# A nanobody against Voetvirus Gp25

The nanobody covers a patch of Voetvirus Gp25 made up of a helix, the edge of a β-sheet and a loop. Its three binding loops, CDR1, CDR2 and CDR3, all reach this surface. Every structure and binding effect described here is computed, and none has been measured.

Target sequence: MTTSDVAHRAVLFCKQNCGPCELTKEFVFAIRPQLTEYLTIMQKENHSALVEAYDLNLYPTLLVVDEYGHELQKIIGGKNVREHLVNILNTIRYNRNT

Starting nanobody: DVQLVESGGGSVQAGGSLRLSCAASGRSVSEYAIAWFRQAPGKEREFVVAINDALGLTSYADSVKGRFTISVDNAKDTVYLQMNSLKPEDTAVYYCAAGKYISHEPGGYSYWGLGTQVTVSS

The predicted pose of the binder on its target:
């Protein structure tokens, strides 16, 4: 399942001094607010516990979780994230509104 | 390992409010899903609410939705349970628990406090 029917929230992890991260954040800011309400952007430097818990080693990475926090998907790399993000957010929005 | 200590329990009239605290030490609350369970005499532990504040995830039992609110103060490593519109059926020992994931089952949590008594009288 590429985007799970239990997908509940997406978190974009970025790091400081990361060009692909900045491009990806610019892409996010162009997305409709109704979709981005299901997305949180985090700097790895402020969230070491989550970085350790989800084994986050490369940036940017999009983490998709269910309502319990179980990892459903990791999308690694800015190009990959930009390619899939809108579909992932639409799926989350559908899941949470039906 | 994380140690959890509940406080704020007590006696209150029906319709009243209480705020419970769960203070964590040893590890940060941001590393865990934190849950409240309750147990009335002769009953099994019942799920009340859980939060993973870092991920923005919260789950409430239907019986407490709209009346109870969970929150986190990361600076104090403390989780709060604000209980409003209390009913006699809310009478129980309330336990704080920590685990990796939110779960509605007690078995989903590895660390437990000793509990705090809440008594709601008519």
């Amino acid at each position: 399942m590429t985007t799970s029917d239990v997908a509940h929230r997406a978190v974009l992890f970025c790091k400081q001094n990361c060009g692909p991260c900045e491009l990806t954040k610019e892409f996010v800011f162009a997305i409709r607010p109704q979709l981005t309400e299901y997305l949180t952007i985090m700097q790895k430097e402020n969230h070491s516990a989550l970085v350790e818990a989800y084994d986050l080693n490369l940036y940017p990475t999009l983490l998709v979780v269910d309502e319990y926090g179980h990892e459903l998907q990791k999308i690694i790399g800015g190009k990959n994230v930009r390619e899939h993000l809108v579909n992932i957010l639409n799926t989350i929005r559908y899941n949470r509104n039906t | 390992d994380v140690q959890l200590v509940e406080s704020g329990g007590g006696s209150v009239q029906a319709g009243g409010s209480l705020r419970l605290s769960c203070a964590a030490s040893g590890r940060s609350v941001s590393e865990y899903a934190i849950a409240w369970f309750r147990q009335a005499p002769g009953k099994e532990r019942e799920f009340v609410v859980a939060i993973n504040d870092a991920l923005g995830l919260t789950s409430y039992a239907d019986s407490v939705k709209g009346r109870f609110t969970i929150s986190v103060d990361n600076a104090k490593d403390t989780v709060y349970l604000q209980m409003n519109s209390l009913k006699p059926e809310d009478t129980a020992v309330y336990y704080c628990a920590a685990g990796k994931y939110i779960s509605h089952e007690p078995g989903g949590y590895s660390y437990w406090g000793l509990g705090t008594q809440v008594t709601v009288s008519s």

Residues are numbered sequentially along each chain, without an antibody numbering scheme. All substitutions are in the binder. Each variant is built on and compared with the reference, the best design up to that point.

## The sheet edge and the loop

The first variant combines Leu57Ile in CDR2 with Lys100Pro and Tyr101Arg in CDR3. Leu57 rests against target Arg9, Lys100 grazes target Ala53, and Tyr101 lies on target Gly69 and His70. Together the substitutions are predicted to destabilize the complex severely. No reliable binding pose emerges. Proline may distort CDR3, and arginine gives up an aromatic face, but the effects cannot be separated.

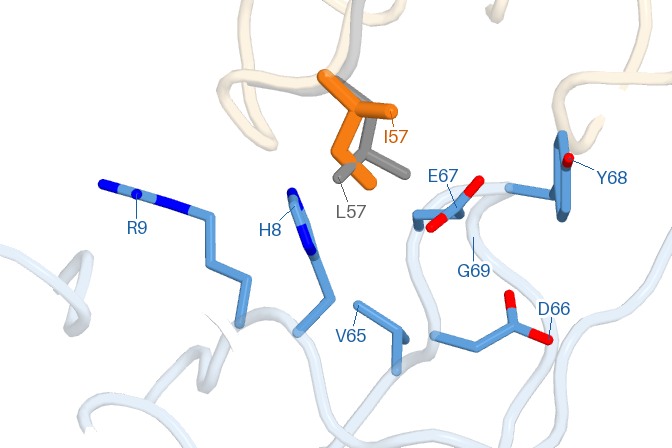
Leu57Ile near target Arg9, Glu67 and Tyr68, with the old side chain in gray, the new one in orange and target residues in blue. Dashes in these pictures mark polar contacts in a single prediction; some don't hold up in repeat predictions, and the text doesn't count them.

Leu55Ile alters a CDR2 residue that hydrogen-bonds through the backbone to target Arg9 and contacts target Leu50 and Tyr54. With this substitution, binding would probably be compromised. Isoleucine keeps the hydrogen bond and Leu50, but trades Tyr54 for target Val11 and Met42. Both side chains are hydrophobic and equal in size, so branching next to the backbone may be what fits poorly. Leu55 stays.

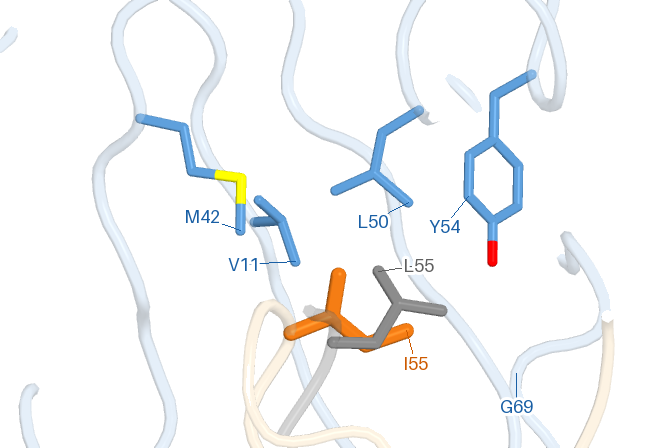
Leu55Ile among target Val11, Met42, Leu50 and Tyr54.

## The helix around target His47

Glu31Asp shortens an acidic CDR1 side chain that touches target Ala49. Predicted binding is stronger, and this variant becomes the reference. Aspartate keeps Ala49, adds contact with target His47 and Leu50, and hydrogen-bonds to His47. Removing one methylene appears to put the carboxylate at a better distance from the histidine.

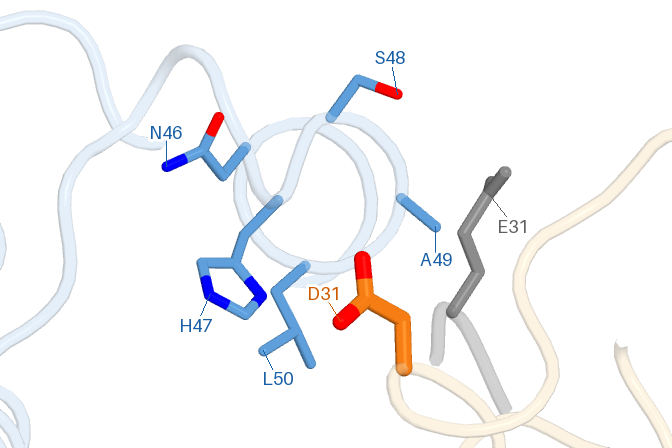
Glu31Asp beside target His47, Ala49 and Leu50, with the old binder superimposed on the new pose.

The next variant joins Asp31Leu, Leu55Ile and Leu57Ile. Asp31 holds target His47, Leu55 meets target Arg9, Leu50 and Tyr54, and Leu57 now leans on target Glu67. In the model, the combination greatly destabilizes the complex. The nanobody finds no dependable pose. Leucine cannot replace the side-chain hydrogen bond at 31, and Ile55 is already unfavorable alone, so several losses may add up.

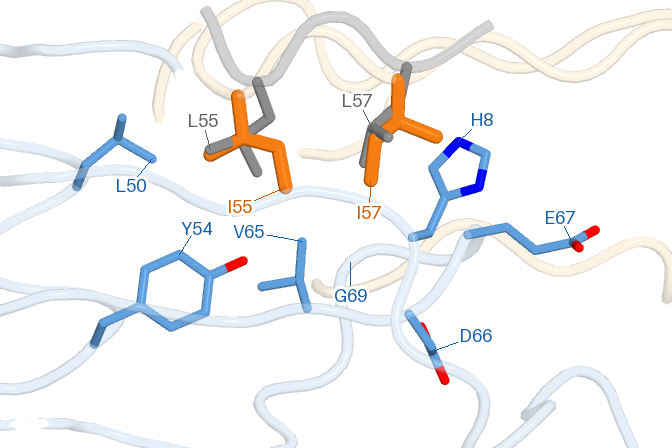
Leu55Ile and Leu57Ile near target Leu50, Tyr54, Val65 and Glu67.

Ala54Pro changes a CDR2 residue that only brushes target Thr40, Met42, His47 and Leu50. If it were made, binding would probably suffer. Proline retains faint contact with Met42 and Leu50, while binder Asp31 loses both its bond to His47 and its contact with Leu50. The rigid ring may shift CDR2 enough to disturb the neighboring loop, so Ala54 is kept.

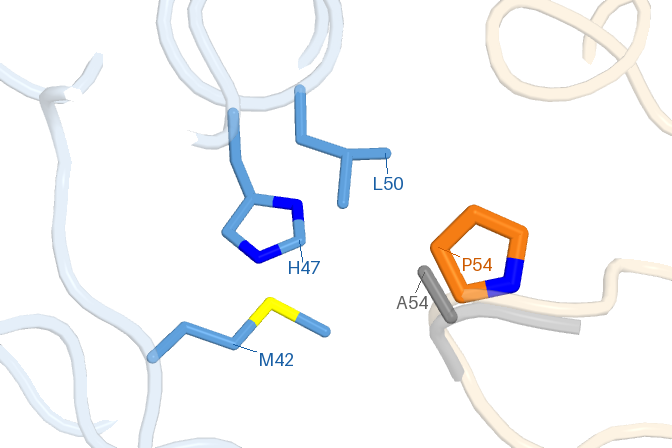
Ala54Pro next to target Met42, His47 and Leu50.

## CDR3 and the loops beside it

Gly56Arg, Tyr101Lys and Ile102Gln come together. Gly56 skims target Arg9, Tyr101 covers target Gly69 and His70, and Ile102 lies against target Tyr68, joined to it by a backbone-to-backbone hydrogen bond. Computed binding is much weaker. Arg56 gains a backbone hydrogen bond to Arg9 but brings two positive charges close. Lys101 moves to target Ala53 and Tyr54, and Gln102 still touches Tyr68 but loses the hydrogen bond. Both repulsion and a looser hold on the target loop could contribute.

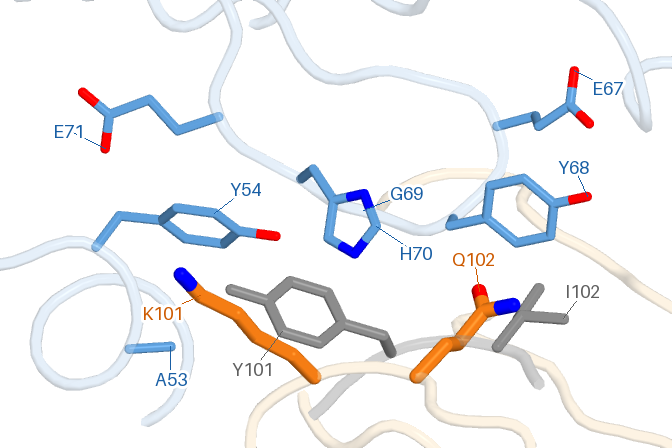
Tyr101Lys and Ile102Gln near target Ala53, Tyr54, Tyr68, Gly69 and His70.

Ser28Lys lengthens a CDR1 residue that has no lasting contact with the target. It is predicted to leave the complex about as stable as before. Lysine hydrogen-bonds to the backbone of target Asn46, but ordering a flexible side chain and displacing water may cancel the benefit. The reference is unchanged.

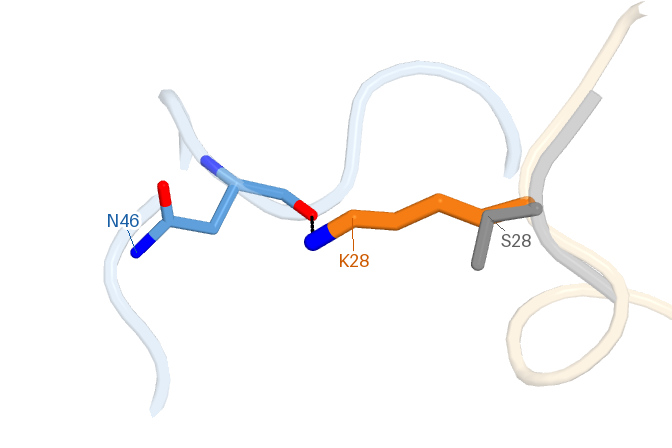
Ser28Lys near target Asn46.

Another variant carries Arg27Lys, Leu57Pro and Tyr101Asn. Arg27, in CDR1, lightly touches target Ala49 and Glu52, Leu57 contacts target Glu67, and Tyr101 sits on target Gly69 and His70. These changes would probably compromise binding badly. The model settles on no convincing pose. A constrained CDR2 backbone and the missing ring at 101 are both plausible causes, though neither is tested alone.

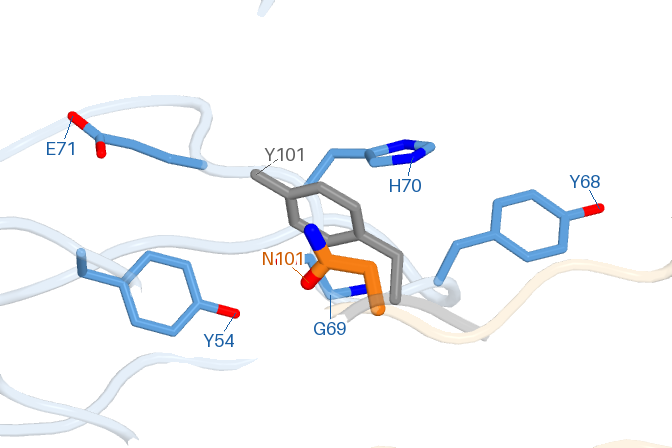
Tyr101Asn near target Tyr54, Gly69 and His70, with the variant superimposed on the reference pose.

Ser28Lys returns, this time with Ile34Val and Tyr101Phe. Neither Ser28 nor Ile34 in CDR1 steadily touches the target, while Tyr101 contacts target Gly69 and His70. Binding is expected to be stronger, and all three substitutions pass into the reference. Lys28 again reaches the backbone of target Asn46, Val34 stays out of contact, and Phe101 adds target Tyr54 to its partners. A ring without the hydroxyl may sit more easily between helix and loop. However, an indirect effect of Val34, or a joint one with Lys28, cannot be excluded.

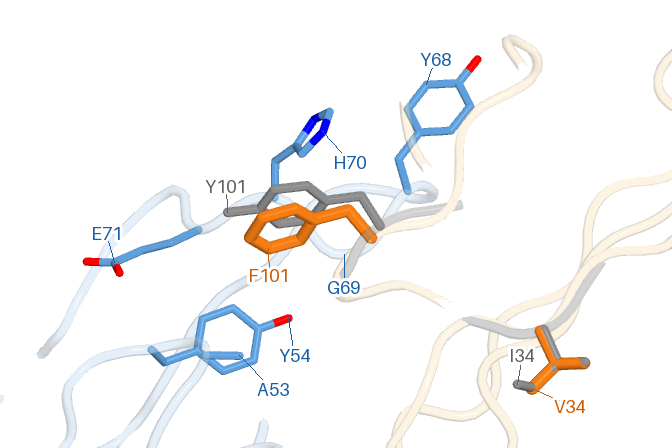
Tyr101Phe and Ile34Val, shown with target Tyr54, Gly69 and His70.

Arg27Tyr, Asp31Lys and Ile102Ser alter both CDR1 and CDR3. In the current reference, Arg27 forms a salt bridge with target Glu52, Asp31 bonds to target His47, and Ile102 pairs with target Tyr68. The set is computed to destabilize the complex sharply. No credible pose remains. It removes the charge needed for the salt bridge, reverses the charge beside His47 and shrinks the side chain against Tyr68, any of which could matter.

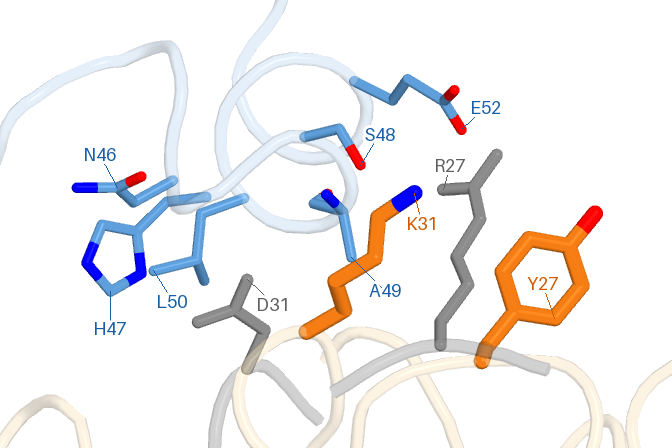
Asp31Lys and Arg27Tyr near target His47, Ala49 and Glu52, with the variant superimposed on the reference pose.

## CDR2 and the interface margin

Asn52Arg, Leu55Trp and Gly56Thr all fall in CDR2. Asn52 grazes target Leu50, Leu55 contacts Leu50 and keeps its backbone bond to target Arg9, and Gly56 just reaches Arg9. With all three, binding would probably be heavily impaired. Yet Trp55 preserves the backbone bond, hydrogen-bonds to target Tyr54 and reaches a hydrophobic pocket that includes target Val11, Phe13, Met42, Leu63 and Val65. Arg52 and Thr56 make only glancing contacts. The contacts do not explain the loss, although crowding or loop strain might.

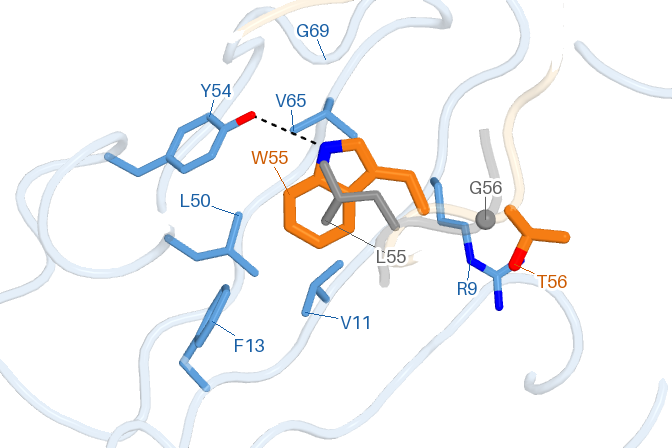
Leu55Trp and Gly56Thr near target Arg9, Val11, Phe13, Leu50 and Tyr54.

Ser110Asp adds a negative charge at a CDR3 position with no persistent target contact. Modelled binding is essentially the same. Aspartate finds no partner either, presumably because it lies too far from Gp25, and Ser110 stays.

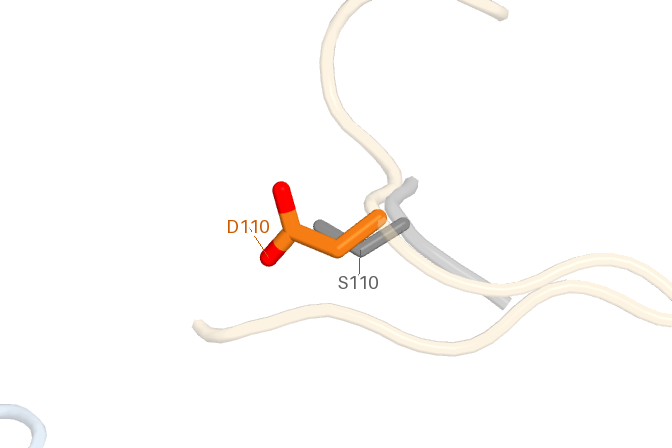
Ser110Asp, with no target residue close enough to be drawn.

Asn52Leu replaces the polar CDR2 residue at the fringe of target Leu50 with a hydrophobic one of similar size. It is predicted to stabilize the complex and joins the reference. Leucine only brushes target Tyr68, and binder Asp31 loses its contact with target Ala49, so the contacts offer no clear explanation. Leucine may instead help support the shape of the binding loops.

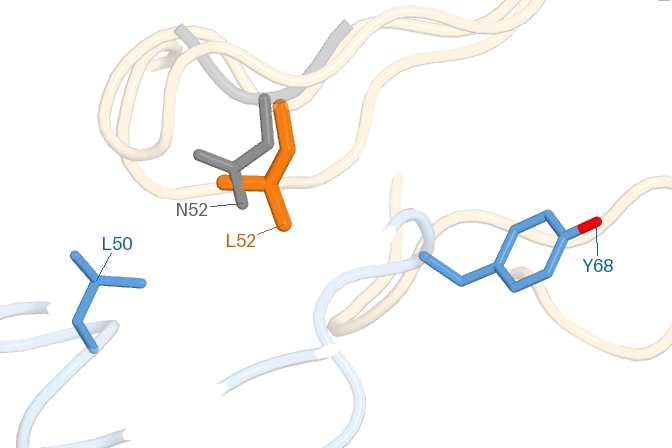
Asn52Leu near target Leu50 and Tyr68.

Leu55Phe enlarges a residue whose only steady contact is now the backbone bond to target Arg9. If it were made, binding would probably be little affected. Phenylalanine keeps the bond and nestles against target Val11, Met42, Leu50, Tyr54, Leu63 and Val65. The pocket evidently accepts a ring, but the cost of accommodating it may offset the added contact. Leu55 remains.

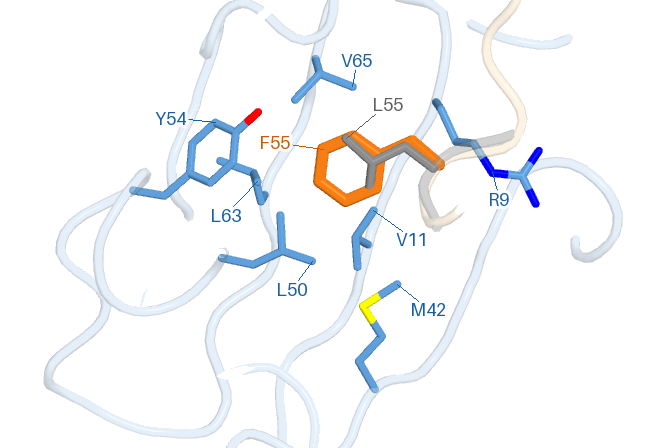
Leu55Phe among target Val11, Met42, Leu50, Tyr54, Leu63 and Val65.

## Polar groups at the helix and sheet

Asp31Asn removes the charge, while keeping the shape, of the residue that hydrogen-bonds to target His47 and lies against it and target Leu50. Predicted binding is far weaker. Asparagine still bonds to His47 and touches Leu50, but no longer sits closely against the histidine. Binder Arg27 also loses its salt bridge to target Glu52, and binder Lys100 its contact with target Ala53. The short, charged side chain seems to help position the nanobody along the whole helix, which a hydrogen bond alone does not achieve.

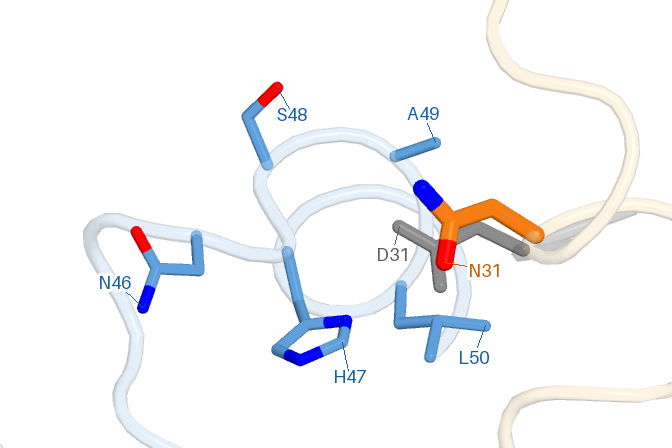
Asp31Asn beside target His47, Ala49 and Leu50.

Lys28Thr shortens the side chain that hydrogen-bonds to the backbone of target Asn46. In the model, it leaves the stability of the complex roughly unchanged. Threonine makes no steady contact, which agrees with Ser28Lys in suggesting that this bond is worth little. The reference keeps Lys28.

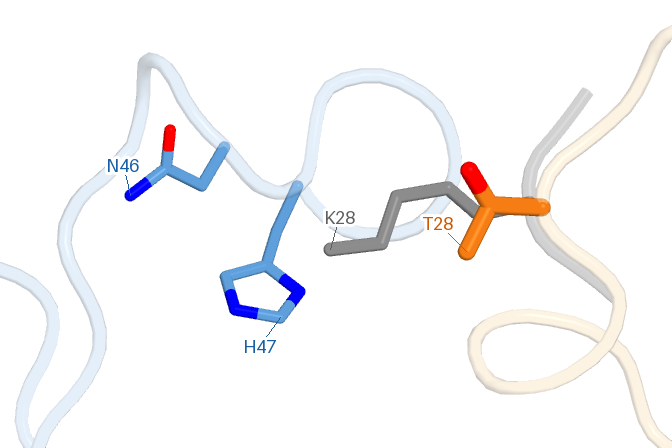
Lys28Thr near target Asn46 and His47.

Leu55Asp puts an acid at the position whose backbone bonds to target Arg9. With it, binding would probably be gravely compromised. No trustworthy pose is found. Despite the nearby arginine, the other side chains tried here face a largely hydrophobic pocket, where a carboxylate would likely be costly to bury.

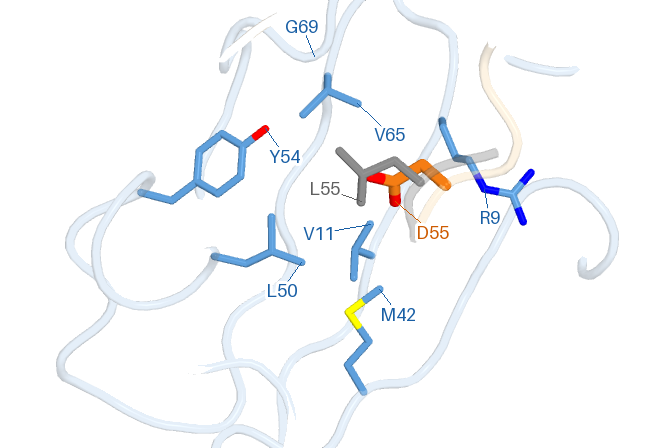
Leu55Asp near target Arg9, Val11, Met42 and Leu50, with the variant superimposed on the reference pose.

## What Gp25 asks of a binder

The best design carries Ser28Lys, Glu31Asp, Ile34Val, Asn52Leu and Tyr101Phe. It is predicted to bind far better than the starting nanobody, and its interface is modelled with confidence.

Final nanobody: DVQLVESGGGSVQAGGSLRLSCAASGRKVSDYAVAWFRQAPGKEREFVVAILDALGLTSYADSVKGRFTISVDNAKDTVYLQMNSLKPEDTAVYYCAAGKFISHEPGGYSYWGLGTQVTVSS

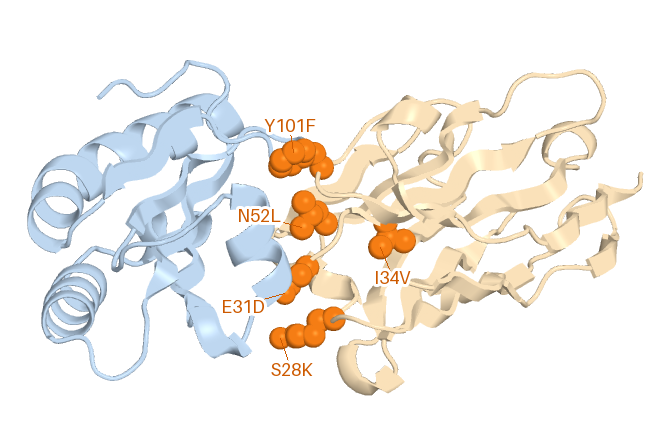
The whole final complex, with the target in pale blue, the binder in pale orange and side chains that differ from the start as orange spheres.

Along the target helix, the predictions favor a short acid at binder position 31, facing target His47. Aspartate outperforms both the longer glutamate and the neutral asparagine. Binder Arg27, Tyr32 and Lys100 complete this side by meeting target Glu52, Ala49 and Ala53, respectively, though none is varied alone.

At the sheet edge, they favor leucine or phenylalanine at binder position 55, with the backbone bond to target Arg9 intact, and leucine over asparagine at 52. At the target loop, the favored arrangement has an aromatic ring at binder position 101 against target Tyr54, Gly69 and His70, with binder Ile102 paired to target Tyr68 and binder Leu57 on target Glu67. The evidence for these three positions comes only from combined substitutions. Binder positions 28 and 110 tolerate the changes tried.

The predictions argue against proline at binder position 54, isoleucine or aspartate at 55, and loss of the negative charge at 31. More tentatively, they discourage a positive side chain beside target Arg9 and nonaromatic polar residues at binder positions 101 and 102.